# Designing a minibinder against a Pirellulaceae cation transporter

The starting design is a helical, 93-residue minibinder that lies across both a hydrophobic helix and a set of strands on its target, a cation transporter from Pirellulaceae (possibly just one domain of it).

Target: MSTIVKRTSYVSISAALLIALLASSQSHAETKSRVTTTITVGEMCGGCVKQIIARFDKVKEVAKIHCDIQTKSVVLYPAKNIRLSPAKLWETMESIGKHPLKLVGPDGTFTSKPKKN

Starting design: SLEAEIDLFFYYFYRFFQSKKAYKYLYKLEKLFKKALRKKSFKTYYKAVKQYKKVRKYFKKNAYDEYDKIQYKKYAFVAKVLLYELYLYIKNN

In silico complex, binder last:
Amino acid sequence: MSTIVKRTSYVSISAALLIALLASSQSHAETKSRVTTTITVGEMCGGCVKQIIARFDKVKEVAKIHCDIQTKSVVLYPAKNIRLSPAKLWETMESIGKHPLKLVGPDGTFTSKPKKN
Amino acid sequence: SLEAEIDLFFYYFYRFFQSKKAYKYLYKLEKLFKKALRKKSFKTYYKAVKQYKKVRKYFKKNAYDEYDKIQYKKYAFVAKVLLYELYLYIKNN
């Protein structure tokens, strides 16, 4: 069997179909109830996402974030061996003018600014 | 179209991997894909291949967990398929 035949077989798969499969991956990375913290806000737009990403890039305790415009949410993934402080995360969001409506994490659910510890 | 496929692919790639460093690597890759397509240039195509290898190295080294490694491998595979389609497009036009 020639190499050309094998190569043609692989090429028959459209990149558009493969991209659609990527889109169907919904939110396995958005697991909220274990080590992550999820903050819901009143408004989320492309500019908001950029501001949030830029601000949390400076926060070493946060190793990964995921913003979702449709759900108006930010999922914050802690760095290794770090427990994220609800109060500090809430304050960080307020520092860029994004007032949290709800914060859900391992320390519970908050609908107002958590106490500093 | 191939341009539409490239646009849609990067739309999802950016949305899955949200960080300033990831965006920097992906933005350069996206611009090289589009420039190679627009110019029909193998020179630019090979620059895109070089950047693809840098992107692969970055995400392999910087995956948050095993789930992210698996997701990155899927995106890397689709990017490789798009590079092959881009090569064929340049070759045939």

The binder's helices 1 and 4 cover the target helix carrying V11, A15, L18, I19 and L22. Binder helix 2 meets target I53 and D57, while binder loop residues Q18 and Y64 reach the strands. All structures and shifts in binding here come from computation, not experiment. Each candidate is built on the baseline, the best design so far, and compared with it.

## 1. E5N/D68E

This pair is expected to hurt, so the baseline stands. In helix 1, N5 keeps the glutamate's contact with target I19 and adds a hydrogen bond to the target's S12 backbone. In helix 4, E68 preserves the salt bridge to target K64. The contacts don't explain the loss, and neither change can be singled out.

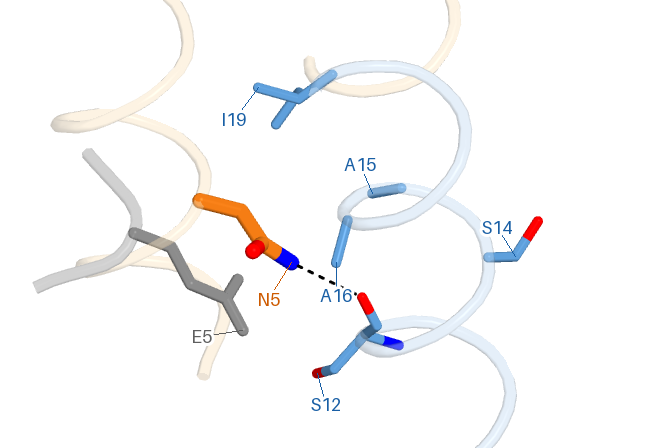
E5N, with the old side chain in gray, the new one in orange, and target residues including S12 and I19 in blue. Here and below, any dashes link polar atoms that lie close in one sampled model; a bond that most other predictions lack is treated as absent in the text.

## 2. E5D/Q71I

These changes are expected to make little difference and are not kept. The shorter D5 still reaches target I19, and position 71 in helix 4 only grazes target S25 as either glutamine or isoleucine.

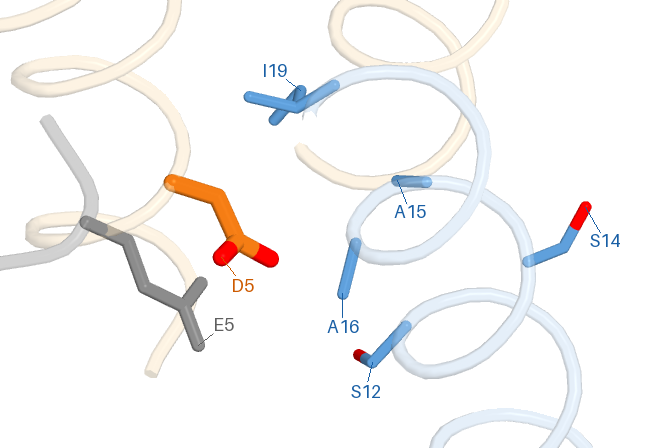
E5D beside target S12, A15 and I19.

## 3. Q18V/Y67L/K74M

The trio is expected to hurt badly and is dropped. No reliable binding arrangement emerges. Binder Q18 had rested against target I53, H66 and C67, hydrogen bonding to H66 and the C67 backbone, which a valine side chain cannot do. Binder Y67 had touched target A29 and binder K74 had brushed L22, so the cause remains open.

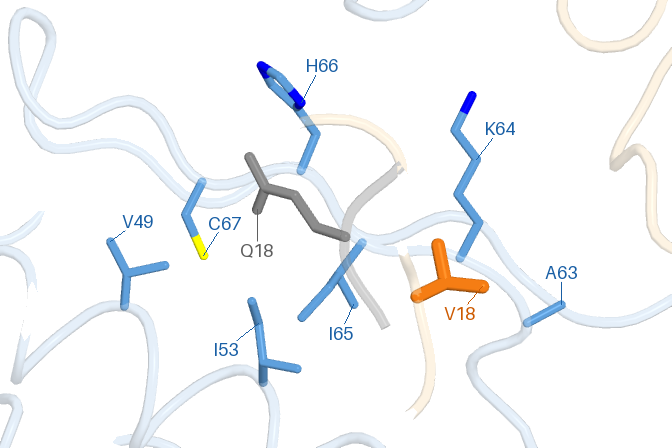
Q18V laid onto the baseline's pose, near target I53, H66 and C67.

## 4. Q18V/Q71H/Y75L

A large loss is expected here, and the baseline stays. Again the binder cannot be placed with confidence. Binder Y75 had covered target L22, while Q71 was marginal. Q18V is common to this candidate and the previous one, making it a suspect, though neither isolates it.

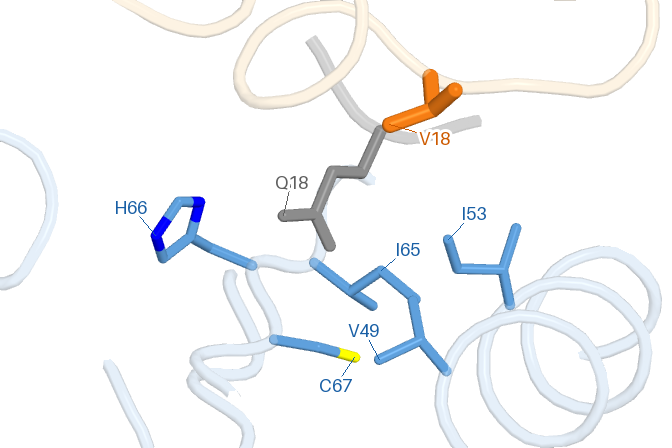
Q18V overlaid on the baseline's pose, with target V49, I53, H66 and C67.

## 5. K20V

K20V is expected to help and becomes the baseline. This helix 2 position lies against target D57 before and after, and binder F16 picks up a contact with target Q26. A lysine beside an aspartate sounds attractive, but the two formed no salt bridge. A compact, nonpolar valine plausibly fits the target helix better than a long, flexible chain.

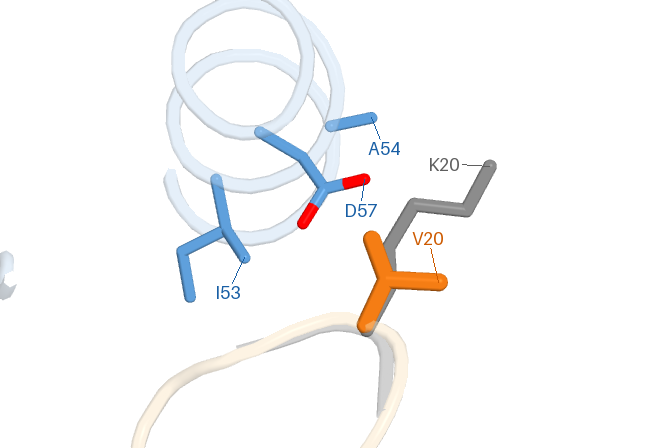
K20V facing target I53, A54 and D57.

## 6. Q18E

On its own, Q18E is expected to hurt severely, so it is discarded. The glutamine's fit against target I53, H66 and C67 gives way to an uncertain placement of the whole binder. Glutamate is nearly the same shape but trades a neutral amide for a negative charge. Losing a hydrogen bond donor near the target's C67 backbone, or partly burying that charge, could be responsible.

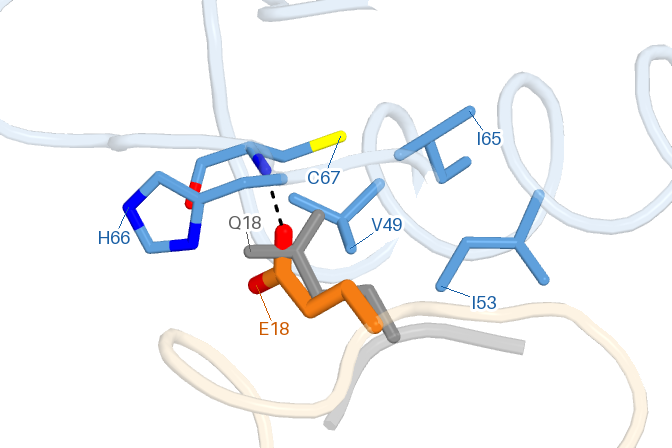
Q18E near target I53, H66 and C67.

## 7. F16K/L82F

Together these are expected to help, and both carry forward. In helix 1, F16 had touched target Q26, and in helix 4, L82 had touched target A15. Neither replacement holds a consistent contact in this model, so the interface offers no clear explanation. Lysine may simply suit an exposed position better than phenylalanine.

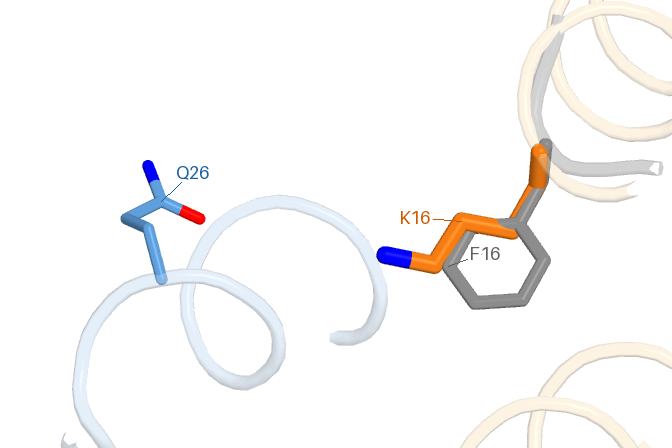
F16K beside target Q26.

## 8. R15K/Y72A/E85H

This set is expected to help too, giving a new baseline. Binder R15 had a backbone hydrogen bond with target H66, which K15 only skims. Position 72 has no lasting target contact either way, and H85 sits against target V11 as E85 did. Elsewhere, binder Y67 gains contact with target A29, while binder D68 loses its packing against target K64. Removing an acid beside a hydrophobic residue could be useful, but no single change can take the credit.

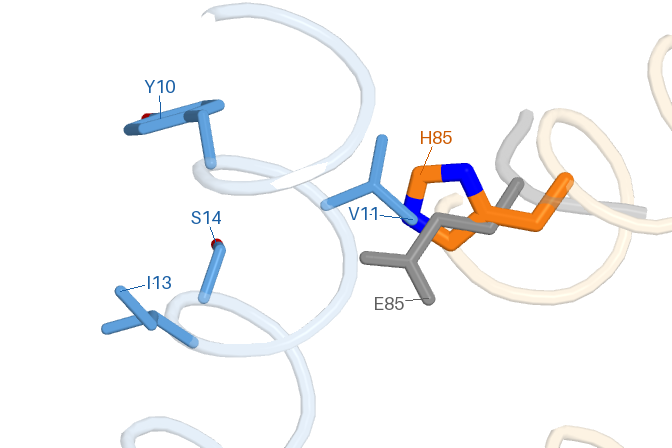
E85H alongside target Y10, V11 and S14.

## 9. Y64D/V78F

These two are expected to hurt substantially and are set aside. The complex has no dependable arrangement. Binder Y64 had nestled among target R34, A63, K64 and Y77, with a backbone hydrogen bond to R34 and another bond to the P78 backbone. Aspartate lacks that reach and aromatic surface. Meanwhile, phenylalanine may crowd the spot where binder V78 met target L18 and L22. Either could be to blame.

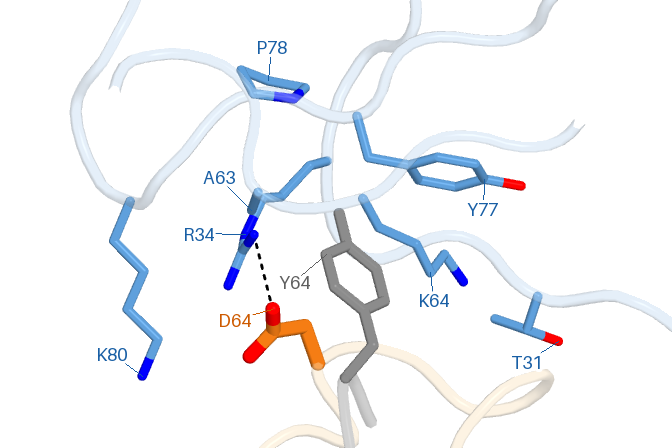
Y64D among target R34, A63, K64, Y77 and P78.

## 10. Y12K/Q18W/L88F

The combination is expected to hurt heavily, leaving the baseline in place. Its position on the target is unresolved. In the baseline, binder Y12 has no stable contact and L88 just reaches target R7. That points toward Q18W, which puts a bulky ring where the amide bonded to target H66 and C67, although the other changes may contribute.

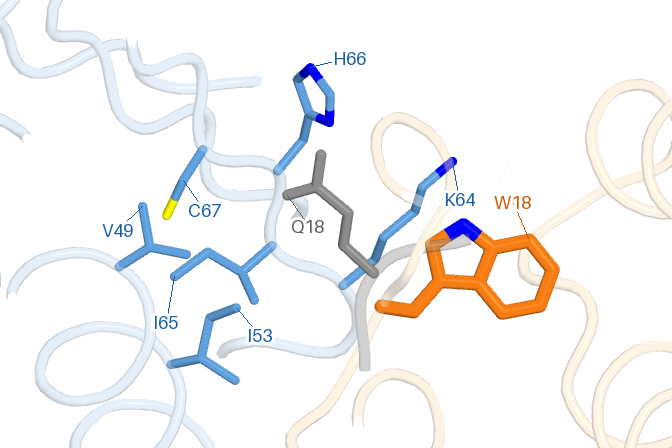
Q18W near target I53, I65, H66 and C67.

## 11. Q18G

Q18G is expected to hurt sharply and is not adopted. Removing the side chain gives up its packing and hydrogen bonding around target I53, H66 and C67, and no convincing complex results. Glycine adds neither bulk nor charge, so the glutamine itself seems to supply something important, though a floppier loop may also matter.

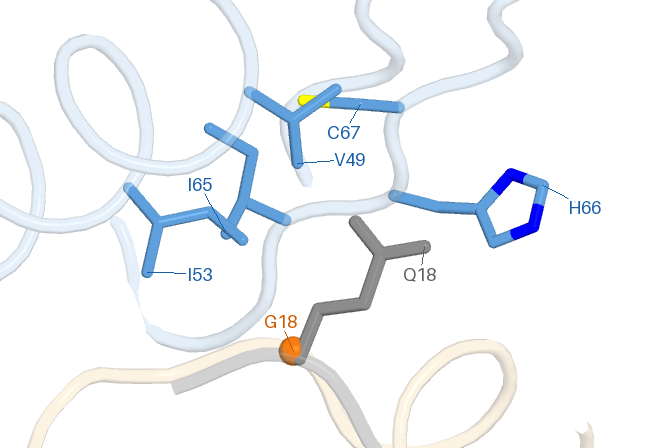
Q18G with target V49, I53, H66 and C67.

## 12. F9Y/V20A

The expectation is that this pair hurts, and the baseline holds. In helix 1, Y9 keeps the contact with target L22 and adds I19. Binder V20 had fitted against target A54 and D57, whereas alanine only brushes I53 and D57. Lost packing is a reasonable explanation, but a cost from tyrosine's hydroxyl near hydrophobic residues is also possible.

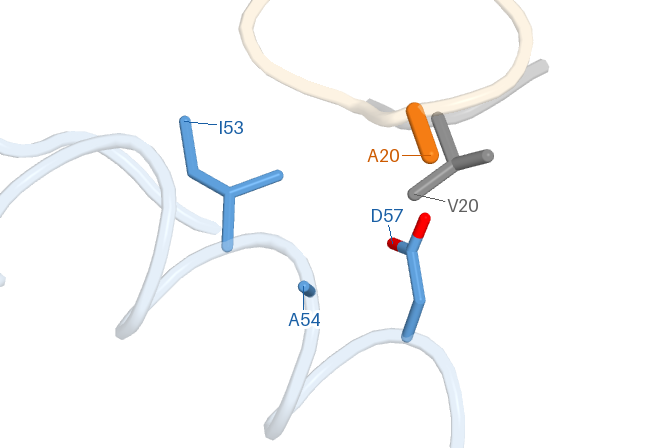
V20A opposite target I53, A54 and D57.

## 13. Y67L

Y67L is expected to be roughly neutral, so tyrosine stays. In helix 4, Y67 had lain against target loop residues Q26 and A29 and hydrogen bonded to the Q26 backbone. Leucine makes only glancing contact with target S27, H28 and T31, and the binder repositions. This tolerance suggests that Y67L was not the main problem in candidate 3.

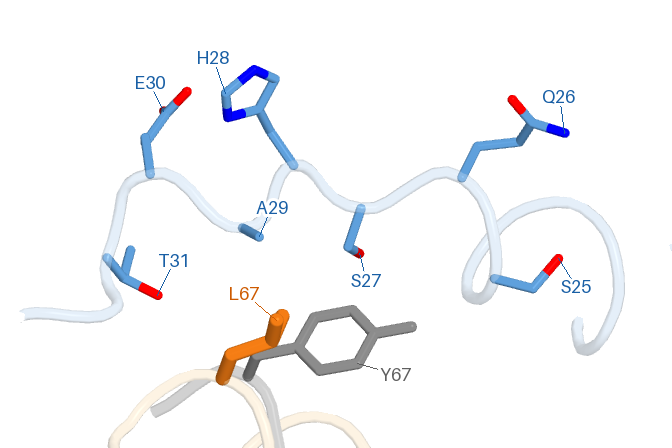
Y67L beside the target loop, including Q26, S27, H28, A29 and T31.

## 14. Y67Q

Binding is again expected to stay about level, and the change is not retained. Glutamine gives up the tyrosine's contacts with target Q26 and A29 and merely grazes T31. Since both a nonpolar and a polar replacement are tolerated, this loop contact seems to add little.

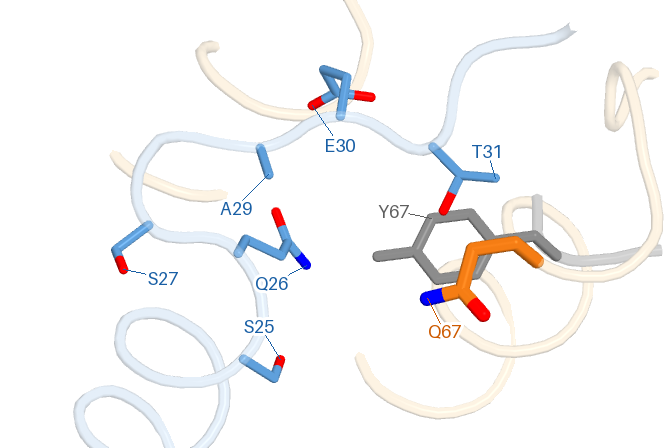
Y67Q near target Q26, A29 and T31.

## 15. V20T/Y67N

This candidate is expected to hurt and goes no further. T20 only skims target I53, A54 and D57, N67 loses the Q26 hydrogen bond and lightly touches target S27 and A29, and the binder shifts. Threonine swaps one of valine's methyl groups for a hydroxyl. Given the tolerance at position 67, poorer nonpolar packing at 20 is the likelier cause, though neither change is tested alone.

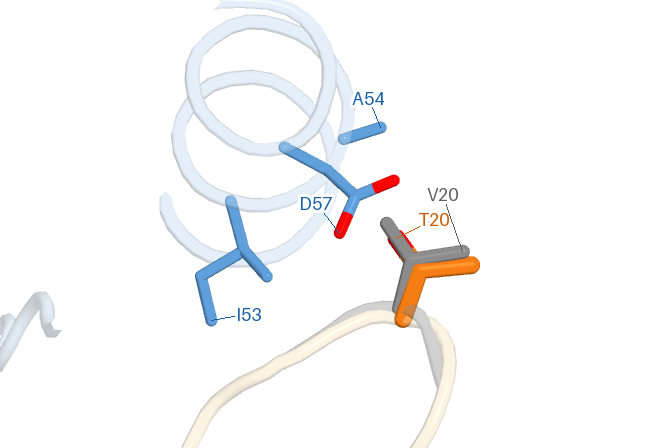
V20T next to target I53, A54 and D57.

## 16. Y75M

Y75M is expected to leave binding much the same, so the baseline is unchanged. The helix 4 tyrosine had covered target L22, while methionine finds no consistent partner and the binder settles differently. The ring appears dispensable, perhaps because binder F9 and V78 also cover L22 in the baseline.

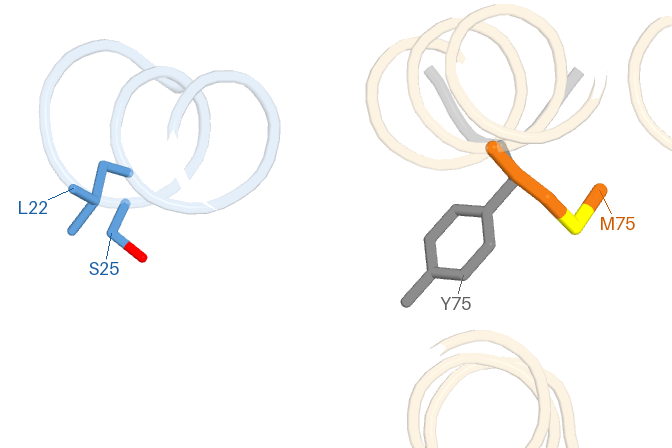
Y75M by target L22 and S25.

## 17. E5Q/Y64K/Y84L

These changes are expected to hurt greatly and are left out. No trustworthy placement remains. Binder E5 had only brushed target S12, A15 and I19, and Y84 had rested against target R7. Y64K removes the well-connected ring and puts a positive charge near target R34 and K64. It is the leading suspect, though not an isolated one.

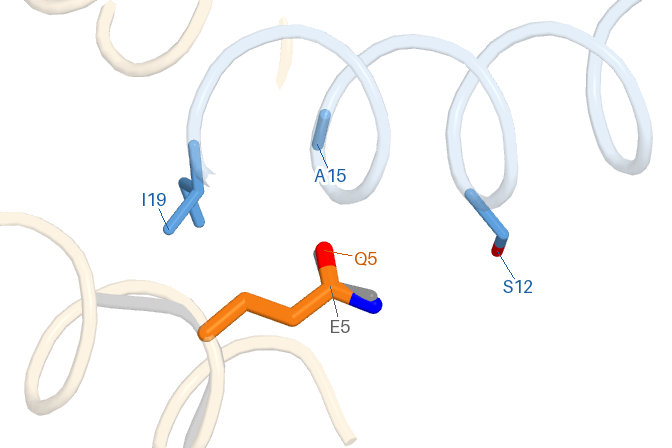
E5Q laid onto the baseline's pose, near target S12, A15 and I19.

## The final design

The best design is candidate 8, which carries R15K/F16K/K20V/Y72A/L82F/E85H. It is predicted to bind far better than the start, with a confidently modelled interface.

Final design: SLEAEIDLFFYYFYKKFQSVKAYKYLYKLEKLFKKALRKKSFKTYYKAVKQYKKVRKYFKKNAYDEYDKIQAKKYAFVAKVFLYHLYLYIKNN

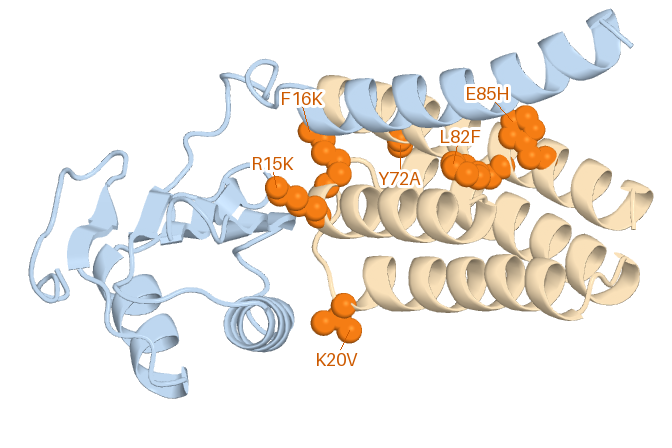
The final complex, with the target in pale blue, the binder in pale orange and side chains that differ from the start as orange spheres.

## What this target wants

The predictions most clearly favor glutamine at binder position 18, against target I53 and hydrogen bonded to H66 and the C67 backbone. Every candidate replacing it fares far worse. They also favor keeping binder Y64 among target R34, A63, K64 and Y77, although its charged replacements appear only alongside other changes.

At binder position 20, the preference is for a compact nonpolar side chain against target A54 and D57. Valine beats lysine, and candidates with alanine or threonine fall behind.

Along the target's hydrophobic helix, the favored design uses binder L8, F9, V78, V81 and F82 to cover A15, L18, I19 and L22, with binder Y84 and H85 meeting R7 and V11. Binder D68 adds a salt bridge to target K64. These contacts are not tested individually, while binder positions 67 and 75 tolerate the single substitutions tried.

The predictions argue against replacing binder Q18, putting a charge at 64, or making 20 smaller or more polar.